User: I have a bacterial toxin of the RelE/ParE family, from a Chloroflexota species, and a nanobody as the starting binder. I'd like to take substitutions one at a time, each judged against the best design so far, which I'll call the parent sequence.
Target, the RelE/ParE family toxin: MPEVVYYETARGHEPVAVYVERLGRSGDKRDVAAILDLIVELEDRGSALRMPDARIIDRNARIFELRPRSHRIAYAEHGGCYVLLHAWRKQSQHLDRRALATAQRRLADWRDRHGEER
Starting nanobody: QVQLQESGGGLVQAGGSLTLSCAVSGLTDSLMIMGWFRQAPGKEREFVAAILWYTGRTYYTDSVKGRFTISRDNAKNTVFLQMNSLKPEDTAVYYCAAGLSFRGRRFVRPELYNYWGQGTQVTVSS

Computed backbone of the complex, before any changes:
Amino acid sequence: MPEVVYYETARGHEPVAVYVERLGRSGDKRDVAAILDLIVELEDRGSALRMPDARIIDRNARIFELRPRSHRIAYAEHGGCYVLLHAWRKQSQHLDRRALATAQRRLADWRDRHGEER
Amino acid sequence: QVQLQESGGGLVQAGGSLTLSCAVSGLTDSLMIMGWFRQAPGKEREFVAAILWYTGRTYYTDSVKGRFTISRDNAKNTVFLQMNSLKPEDTAVYYCAAGLSFRGRRFVRPELYNYWGQGTQVTVSS
């Protein structure tokens, strides 16, 4: 079963990990718990994870989002892992196009630097 | 950097109880998870319990569920392992560990923890 990894920039920065750590330090305990529970469920259930917990947000790139409470975490499969690409707080009912663009850019960067599988 | 010091180990009769403590010092604002591991002679170090640093959510290996409780004293930066109904097979060196990130199910893997204590011996006589 695929394991979860955090997207990492070429310099070693992990924006999703930092997002979760910041929530923990700010005392948002219910939000952190919901995020971590869905990360575990993603590892346990993989493609069986569906609404309300996950949905596809880019069919061409096969990017999905986890939906813990008011947070969203974009992810995609690469190299036998689920790569957590971008985390953000939901702002509206509509798909956040800036968040999707960030996830698309990060996925491309990840695949360029981890080119074992496409 | 983070330093960990275990205490509370000792000899106890089967069915007895012990509380282990792990004093945590240094730059603790980056911690995400604390764990207890144990290692019996001739065996690999194995996961016992974990607690998320900021949320208090806990996890246990199956063989200790209902008998062991991991907890944290928010005021003192101390993590505890309350061990009840001890069995001879609980005999091991117990290690406290600290991790800088939560990596899903991998919290049971000792190599994903960044800092370790020196260990404290627990011996359960039959």
């Amino acid at each position: 079963m695929p394991e979860v990894v955090y997207y990492e920039t070429a310099r070693g920065h992990e924006p999703v990990a930092v997002y979760v750590e910041r929530l923990g330090r700010s005392g948002d305990k219910r939000d952190v718990a919901a995020i971590l529970d869905l990360i575990v469920e993603l590892e346990d259930r993989g493609s069986a994870l569906r609404m309300p917990d996950a949905r596809i947000i880019d069919r061409n790139a096969r990017i999905f989002e986890l939906r813990p409470r008011s947070h969203r975490i974009a992810y995609a499969e690469h190299g036998g892992c689920y790569v957590l690409l971008h985390a953000w707080r939901k702002q509206s009912q509509h798909l956040d196009r800036r968040a999707l663009a960030t996830a698309q850019r990060r996925l491309a960067d990840w695949r360029d630097r981890h080119g074992e599988e496409r | 950097q983070v330093q960990l010091q275990e205490s509370g180990g000792g000899l106890v009769q089967a069915g007895g109880s012990l509380t282990l403590s792990c004093a945590v010092s240094g730059l603790t604002d980056s911690l995400m998870i604390m764990g207890w591991f144990r290692q019996a002679p001739g065996k690999e170090r194995e996961f016992v319990a974990a607690i998320l640093w900021y949320t208090g959510r806990t996890y246990y290996t199956d063989s200790v569920k209902g008998r062991f409780t991991i907890s944290r004293d928010n005021a003192k930066n101390t993590v505890f392992l309350q061990m009840n109904s001890l069995k001879p097979e609980d005999t091991a060196v117990y290690y406290c560990a600290a991790g800088l990130s939560f990596r899903g199910r991998r919290f049971v893997r000792p190599e994903l923890y960044n800092y370790w204590g020196q260990g404290t011996q627990v011996t359960v006589s039959s």
Where does the nanobody sit?

Expert: Mostly on the toxin's helices, where Val20, Val32, Ala33, Leu36 and Val40 form a greasy surface edged by charged residues such as Glu21, Arg25, Asp37, Glu43 and Asp44. CDR1 and CDR2 cover much of that. CDR3 also reaches the strand from Glu3 to Tyr6. Numbers simply count along each chain, not by an antibody scheme. Both the structures and the effects on binding here are computed estimates, plausible perhaps, but not measurements.

User: Start in CDR3 of the binder. Could you give me your best estimate of whether R105G strengthens, weakens or preserves binding?

Expert: Weakens it, by this estimate, so the parent sequence stands. Arg105 forms salt bridges with the toxin's Glu43 and Asp44, and its side chain also hydrogen-bonds to the backbone of Glu43. Glycine has no side chain to replace any of this, which probably explains the loss. The candidate's complex isn't predicted confidently, so its contacts can't be read.

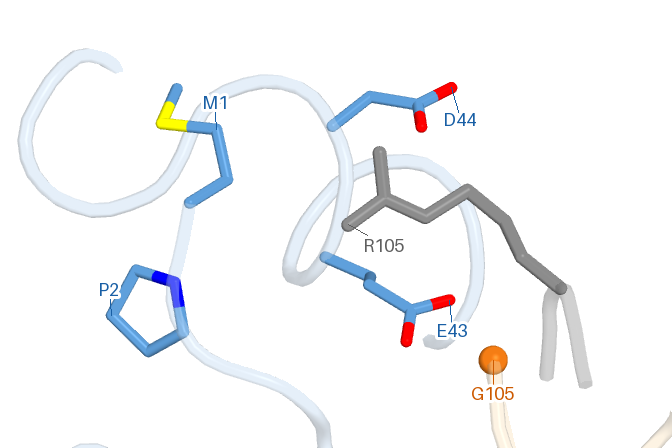
Close-up of R105G, with the old side chain in gray, the new one in orange and the toxin's Met1, Pro2, Glu43 and Asp44 in blue. Only one of the repeated predictions is pictured each time, with dashes for its possible hydrogen bonds; the text follows the consensus of the predictions, so the two can differ.

User: Next door is Arg106. If R106Y were made, would you call the result a stronger or weaker binder?

Expert: Neither; it is predicted to be comparable, and the parent sequence is kept. Arg106 has a salt bridge with the toxin's Glu3. Tyr106 gives that up but packs against Glu3 and Val5, and the new packing may make up for the lost charge pairing.

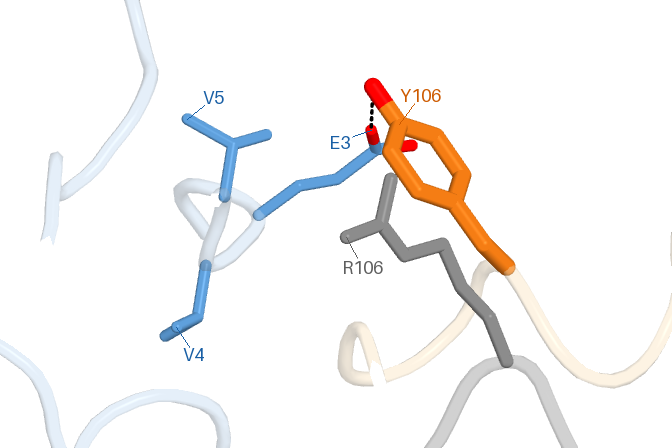
Close-up of R106Y, with the toxin's Glu3, Val4 and Val5.

User: Gly104 is on the other side of Arg105. How does the G104D variant fare compared with the parent sequence?

Expert: Much worse, in the prediction, and it is set aside. Gly104 only grazes the toxin's Ile39 and Glu43. Aspartate adds bulk and a negative charge near Glu43, which is also negative, so repulsion is a likely cause. No confident complex is predicted, so there are no new contacts to check that against.

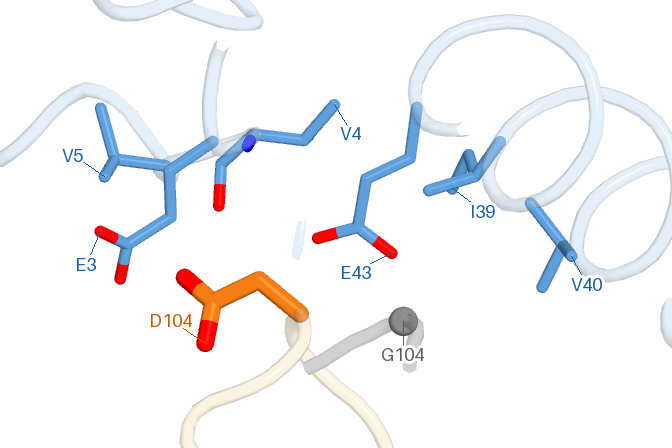
Close-up of G104D, with the toxin's Glu3, Val4, Val5, Ile39, Val40 and Glu43.

User: Over to CDR1, where Asp29 lies near the toxin's Arg25. What is your best estimate for D29S: stronger, weaker or preserved binding?

Expert: Stronger, by a large predicted margin, so D29S is carried forward. The contacts don't explain it. Asp29 barely meets Arg25, and Ser29 meets Gly24 and Arg25 just as lightly. Elsewhere, the binder's Met32 now packs on Val32, but Arg105 loses its salt bridge with Glu43.

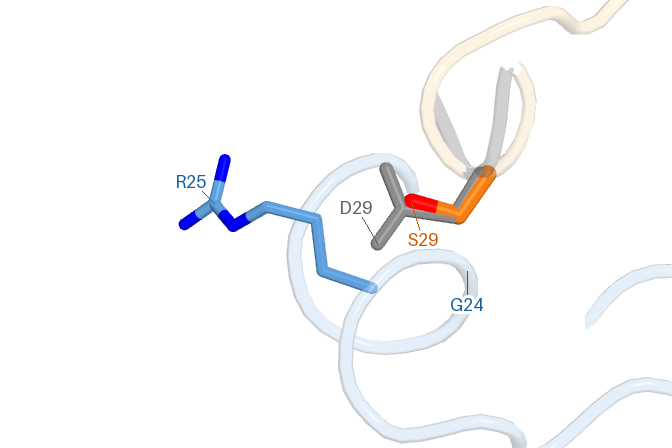
Close-up of D29S, with the old binder laid onto the new pose and the toxin's Gly24 and Arg25 shown.

User: With D29S in the parent sequence, take Ser101, at the start of CDR3 beside the toxin's Tyr6. Would S101L give a stronger or weaker binder?

Expert: Weaker, and by a lot, according to the prediction; the parent sequence stays. This runs against the contact list: Ser101 only brushes Tyr6, while Leu101 packs on both Tyr6 and Ala17, and Arg106 gains packing on Glu3. Perhaps the larger side chain carries a cost that the contacts don't show.

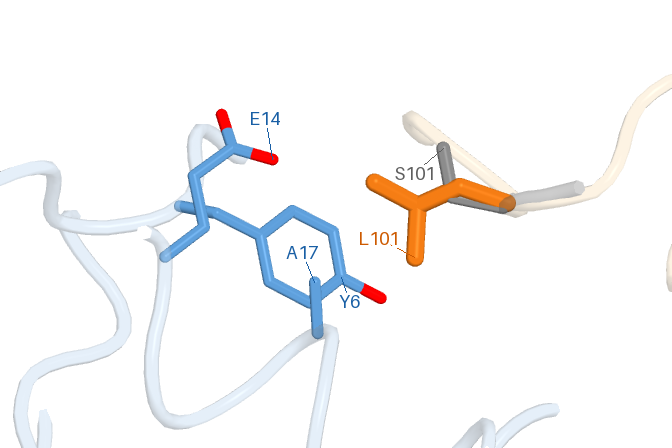
Close-up of S101L, with the toxin's Tyr6, Glu14 and Ala17.

User: Phe107 is further along CDR3 and has no steady contact with the toxin. How does F107Y fare?

Expert: It fares better, by this estimate, and joins the parent sequence. Tyr107 doesn't touch the toxin steadily either. The one listed gain is at a neighbor, Arg103, which now packs on the toxin's Tyr6. That may contribute, but it is thin evidence for a cause.

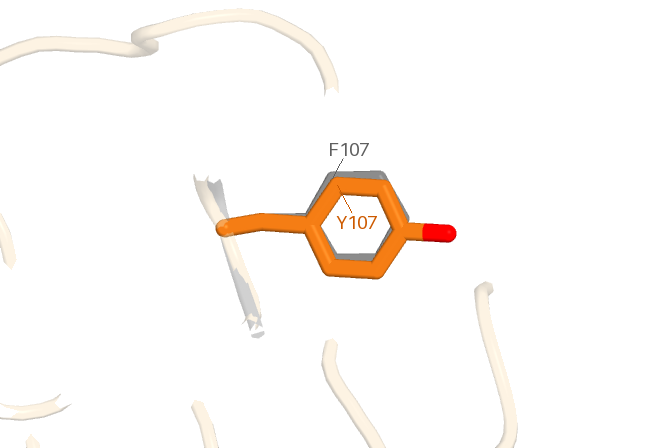
Close-up of F107Y, where no toxin residue is close enough to be drawn.

User: The parent sequence now has D29S and F107Y. Could you estimate S101L again on this background?

Expert: It is predicted to weaken binding here too, plainly, so Ser101 stays. Ser101 now packs on the toxin's Tyr6. Leu101 keeps that contact and adds Ala17, but Ser30 loses its packing on Glu21 and Arg103 its packing on Tyr6. Those losses may outweigh the extra greasy contact.

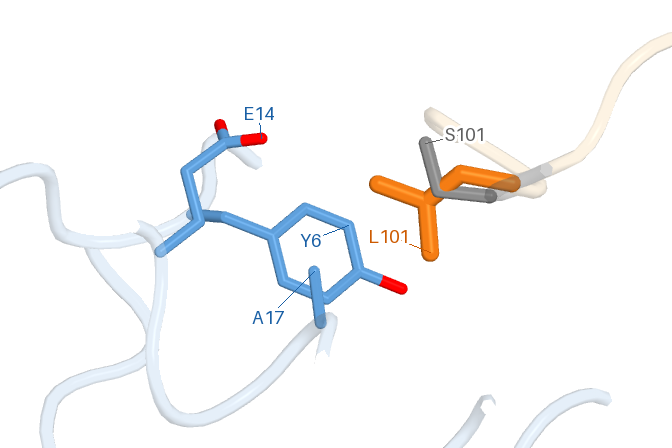
Close-up of S101L on the newer parent sequence, with the toxin's Tyr6, Glu14 and Ala17.

User: Ser30, in CDR1, packs on the toxin's Glu21. Would S30N make the binder stronger or weaker?

Expert: Weaker, by this estimate, and the parent sequence is unchanged. Yet Asn30 appears to gain: it hydrogen-bonds to Glu21 and packs on both Glu21 and Arg25. The contacts offer no reason for the drop.

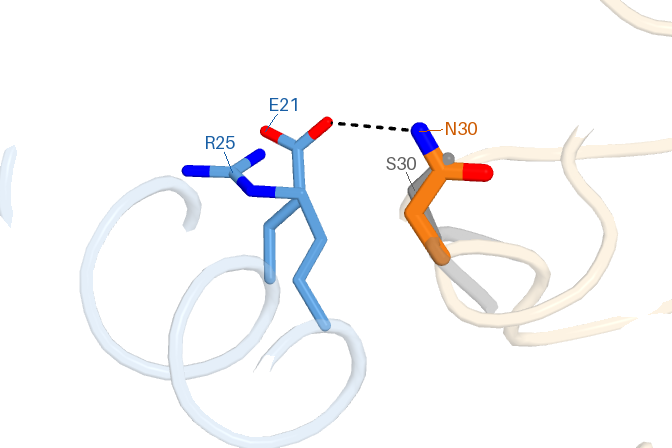
Close-up of S30N, with the toxin's Glu21 and Arg25.

User: In CDR2, Trp53 makes no steady contact with the toxin. How would W53L compare with the parent sequence?

Expert: Favorably: it is predicted to bind better, and W53L is carried forward. Leu53 has no steady contact either, and no other contact is listed as changing, so the cause stays open.

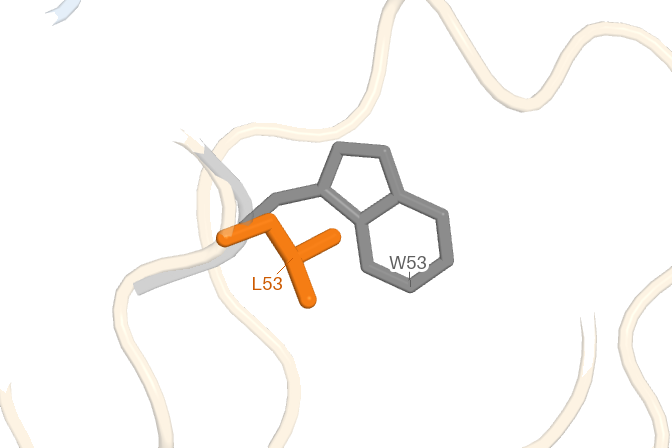
Close-up of W53L, where no toxin residue is close enough to be drawn.

User: So D29S, F107Y and W53L are all in. Met32 of CDR1 packs on the toxin's Val20 and Val32. Does M32W strengthen, weaken or preserve binding?

Expert: It weakens it severely, in the prediction, and is dropped. Trp32 still packs on Val20 and reaches Glu21 and Leu36, but leaves Val32. Around it, Ser30 loses Glu21, and Tyr54 loses both its hydrogen bond to the backbone of Gly24 and its packing on Ala33. Tryptophan is probably too large to fit without disturbing its neighbors.

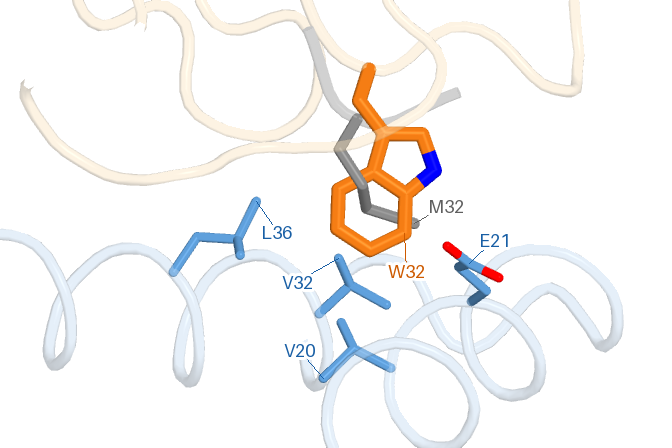
Close-up of M32W, with the toxin's Val20, Glu21, Val32 and Leu36.

User: Tyr54 itself, then, in CDR2. Would Y54F be a stronger or weaker binder?

Expert: Neither; the estimate is about equal, and the parent sequence is kept. Tyr54 hydrogen-bonds to the backbone of the toxin's Gly24 and packs on Lys29, Val32 and Ala33. Phe54 loses the hydroxyl and that bond, but keeps the packing and adds Gly24 to it. The ring seems to matter more than the hydroxyl.

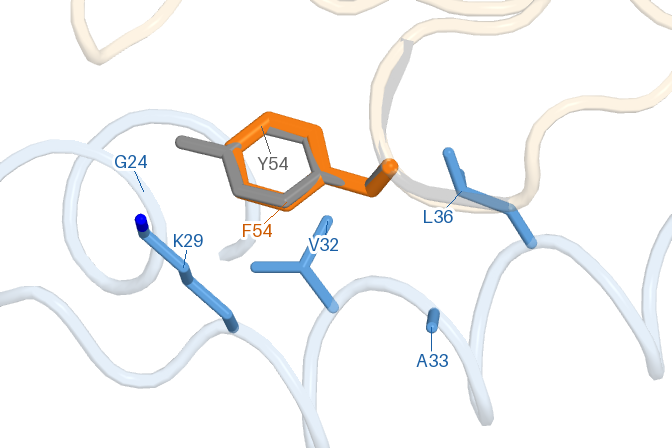
Close-up of Y54F, with the toxin's Gly24, Lys29, Val32, Ala33 and Leu36.

User: Back to Arg106, which now both pairs with the toxin's Glu3 and packs on Val5. How does R106V fare?

Expert: Far worse, by this estimate, so Arg106 remains. Val106 has no steady contact with the toxin, and the predicted pose shifts. Tyr54 loses its bond to Gly24, and Ser101 and Arg103 come off the toxin's Tyr6. Since tyrosine was tolerated here earlier, charge is not strictly needed; valine may simply be too small to hold on.

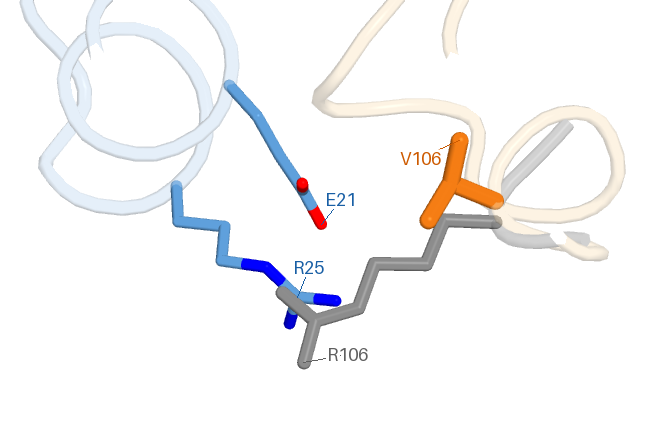
Close-up of R106V, with the old binder laid onto the new pose and the toxin's Glu21 and Arg25 shown.

User: Phe102 of CDR3 packs on the toxin's Leu36, Ile39 and Val40. What is your best estimate for F102L?

Expert: Much weaker binding is predicted, and the parent sequence stands. Phe102 also hydrogen-bonds to the toxin's Tyr6, but through its backbone, which leucine has too. The likelier loss is the aromatic ring's broad greasy packing. The new complex isn't confidently placed, so this can't be checked in its contacts.

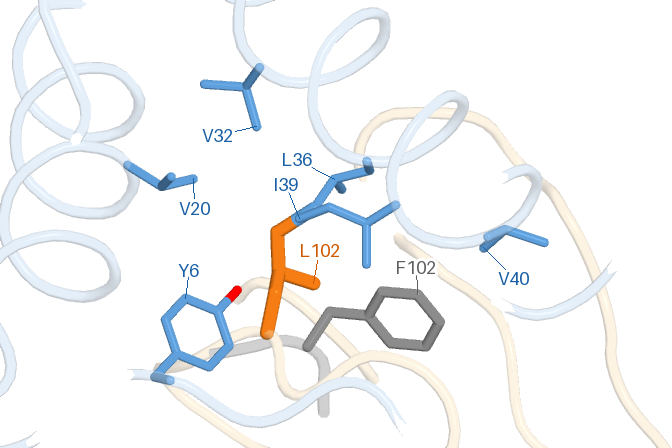
Close-up of F102L, with the toxin's Tyr6, Val20, Val32, Leu36, Ile39 and Val40.

User: Position 54 again, with something small and polar. Would Y54S be stronger or weaker?

Expert: Weaker by a wide margin, the prediction says, and it goes no further. Ser54 keeps only the packing on Ala33, losing Lys29, Val32 and the bond to Gly24. The pose shifts, and Ser30, Met32 and Thr55 each lose a contact as well. Serine is probably too small to fill tyrosine's place.

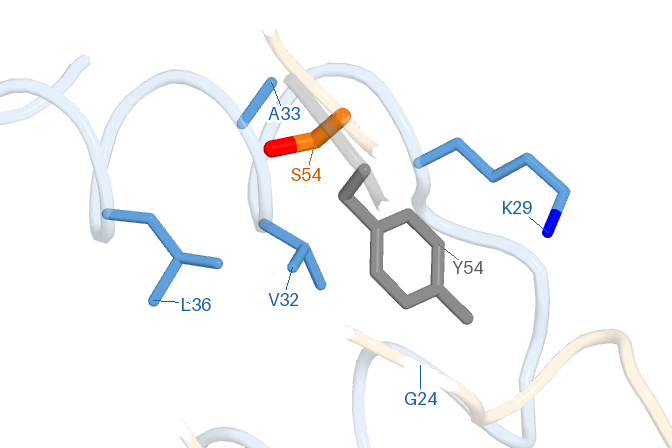
Close-up of Y54S, with the toxin's Gly24, Lys29, Val32, Ala33 and Leu36.

User: M32L is a gentler change than tryptophan. How does it fare against the parent sequence?

Expert: Worse, by this estimate, so Met32 stays. Leu32 is greasy too, but it touches Val20, Val32 and Leu36 only lightly. Ser30 also loses Glu21, and Ser101 and Arg103 lose the toxin's Tyr6. Methionine's longer, more flexible side chain may suit this spot better.

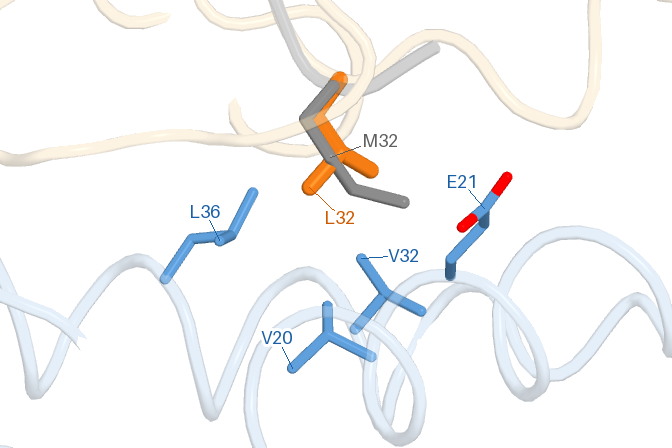
Close-up of M32L, with the toxin's Val20, Glu21, Val32 and Leu36.

User: Its neighbor Leu31 has no steady contact with the toxin. Does L31V strengthen, weaken or preserve binding?

Expert: It preserves it, as far as the prediction can tell, and the parent sequence is kept. Val31 doesn't touch the toxin steadily either. Ser30 gains a hydrogen bond to Glu21, with no clear benefit overall.

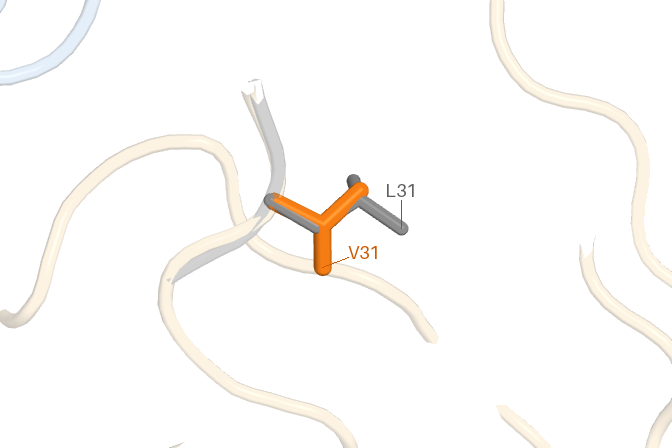
Close-up of L31V, where no toxin residue is close enough to be drawn.

User: And Y54M, which is greasy but has no ring: stronger or weaker?

Expert: Weaker, in the prediction, and Tyr54 is retained. Met54 still packs on Lys29 and Val32, but loses Ala33 and the bond to Gly24, and Arg105 loses its salt bridge with Glu43. As phenylalanine held up without that bond to Gly24, the missing ring is the likelier problem.

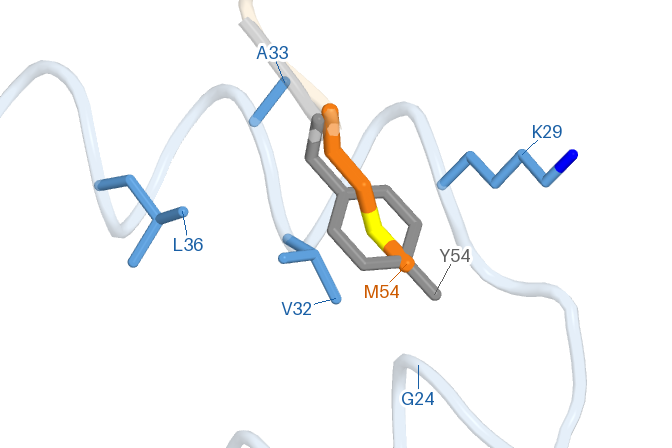
Close-up of Y54M, with the toxin's Gly24, Lys29, Val32, Ala33 and Leu36.

User: Which design comes out best overall?

Expert: The one carrying D29S + F107Y + W53L, predicted to bind far better than the starting nanobody, with a confidently predicted interface.
Best design: QVQLQESGGGLVQAGGSLTLSCAVSGLTSSLMIMGWFRQAPGKEREFVAAILLYTGRTYYTDSVKGRFTISRDNAKNTVFLQMNSLKPEDTAVYYCAAGLSFRGRRYVRPELYNYWGQGTQVTVSS

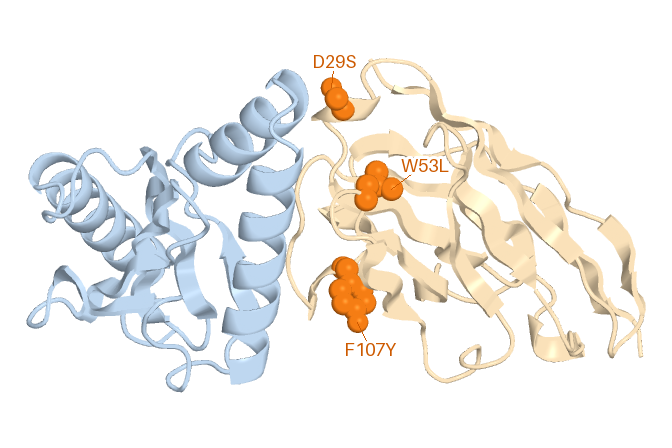
The whole complex, with the toxin in pale blue, the nanobody in pale orange and the side chains that differ from the start as orange spheres.

User: What does this target want from a binder, then?

Expert: The predictions favor a greasy center with positive charge around it. On the helices, position 54 wants an aromatic ring: tyrosine and phenylalanine are about equal, methionine is worse and serine far worse. Position 32 wants methionine, over both leucine and the much bulkier tryptophan. Position 102 wants phenylalanine, against Leu36, Ile39 and Val40.

The toxin's acidic residues suit arginines. Arg105 serves Glu43, and glycine there is worse. At 106, near Glu3 and Val5, arginine or tyrosine will do, though tyrosine was tried only on the starting design; valine fails badly. Arg57, Arg103 and Arg109 pair with Asp37, Glu14 and Glu3, but no substitution tests them.

Avoid a negative charge at 104, beside Glu43, and leucine at 101, where serine is preferred on both backgrounds. Serine is also preferred to asparagine at 30, for no visible reason.

Serine at 29, tyrosine at 107 and leucine at 53 each helped when added alone to the parent sequence of the time, yet their contacts don't show why. Treat those three as leads for this nanobody, not as general rules.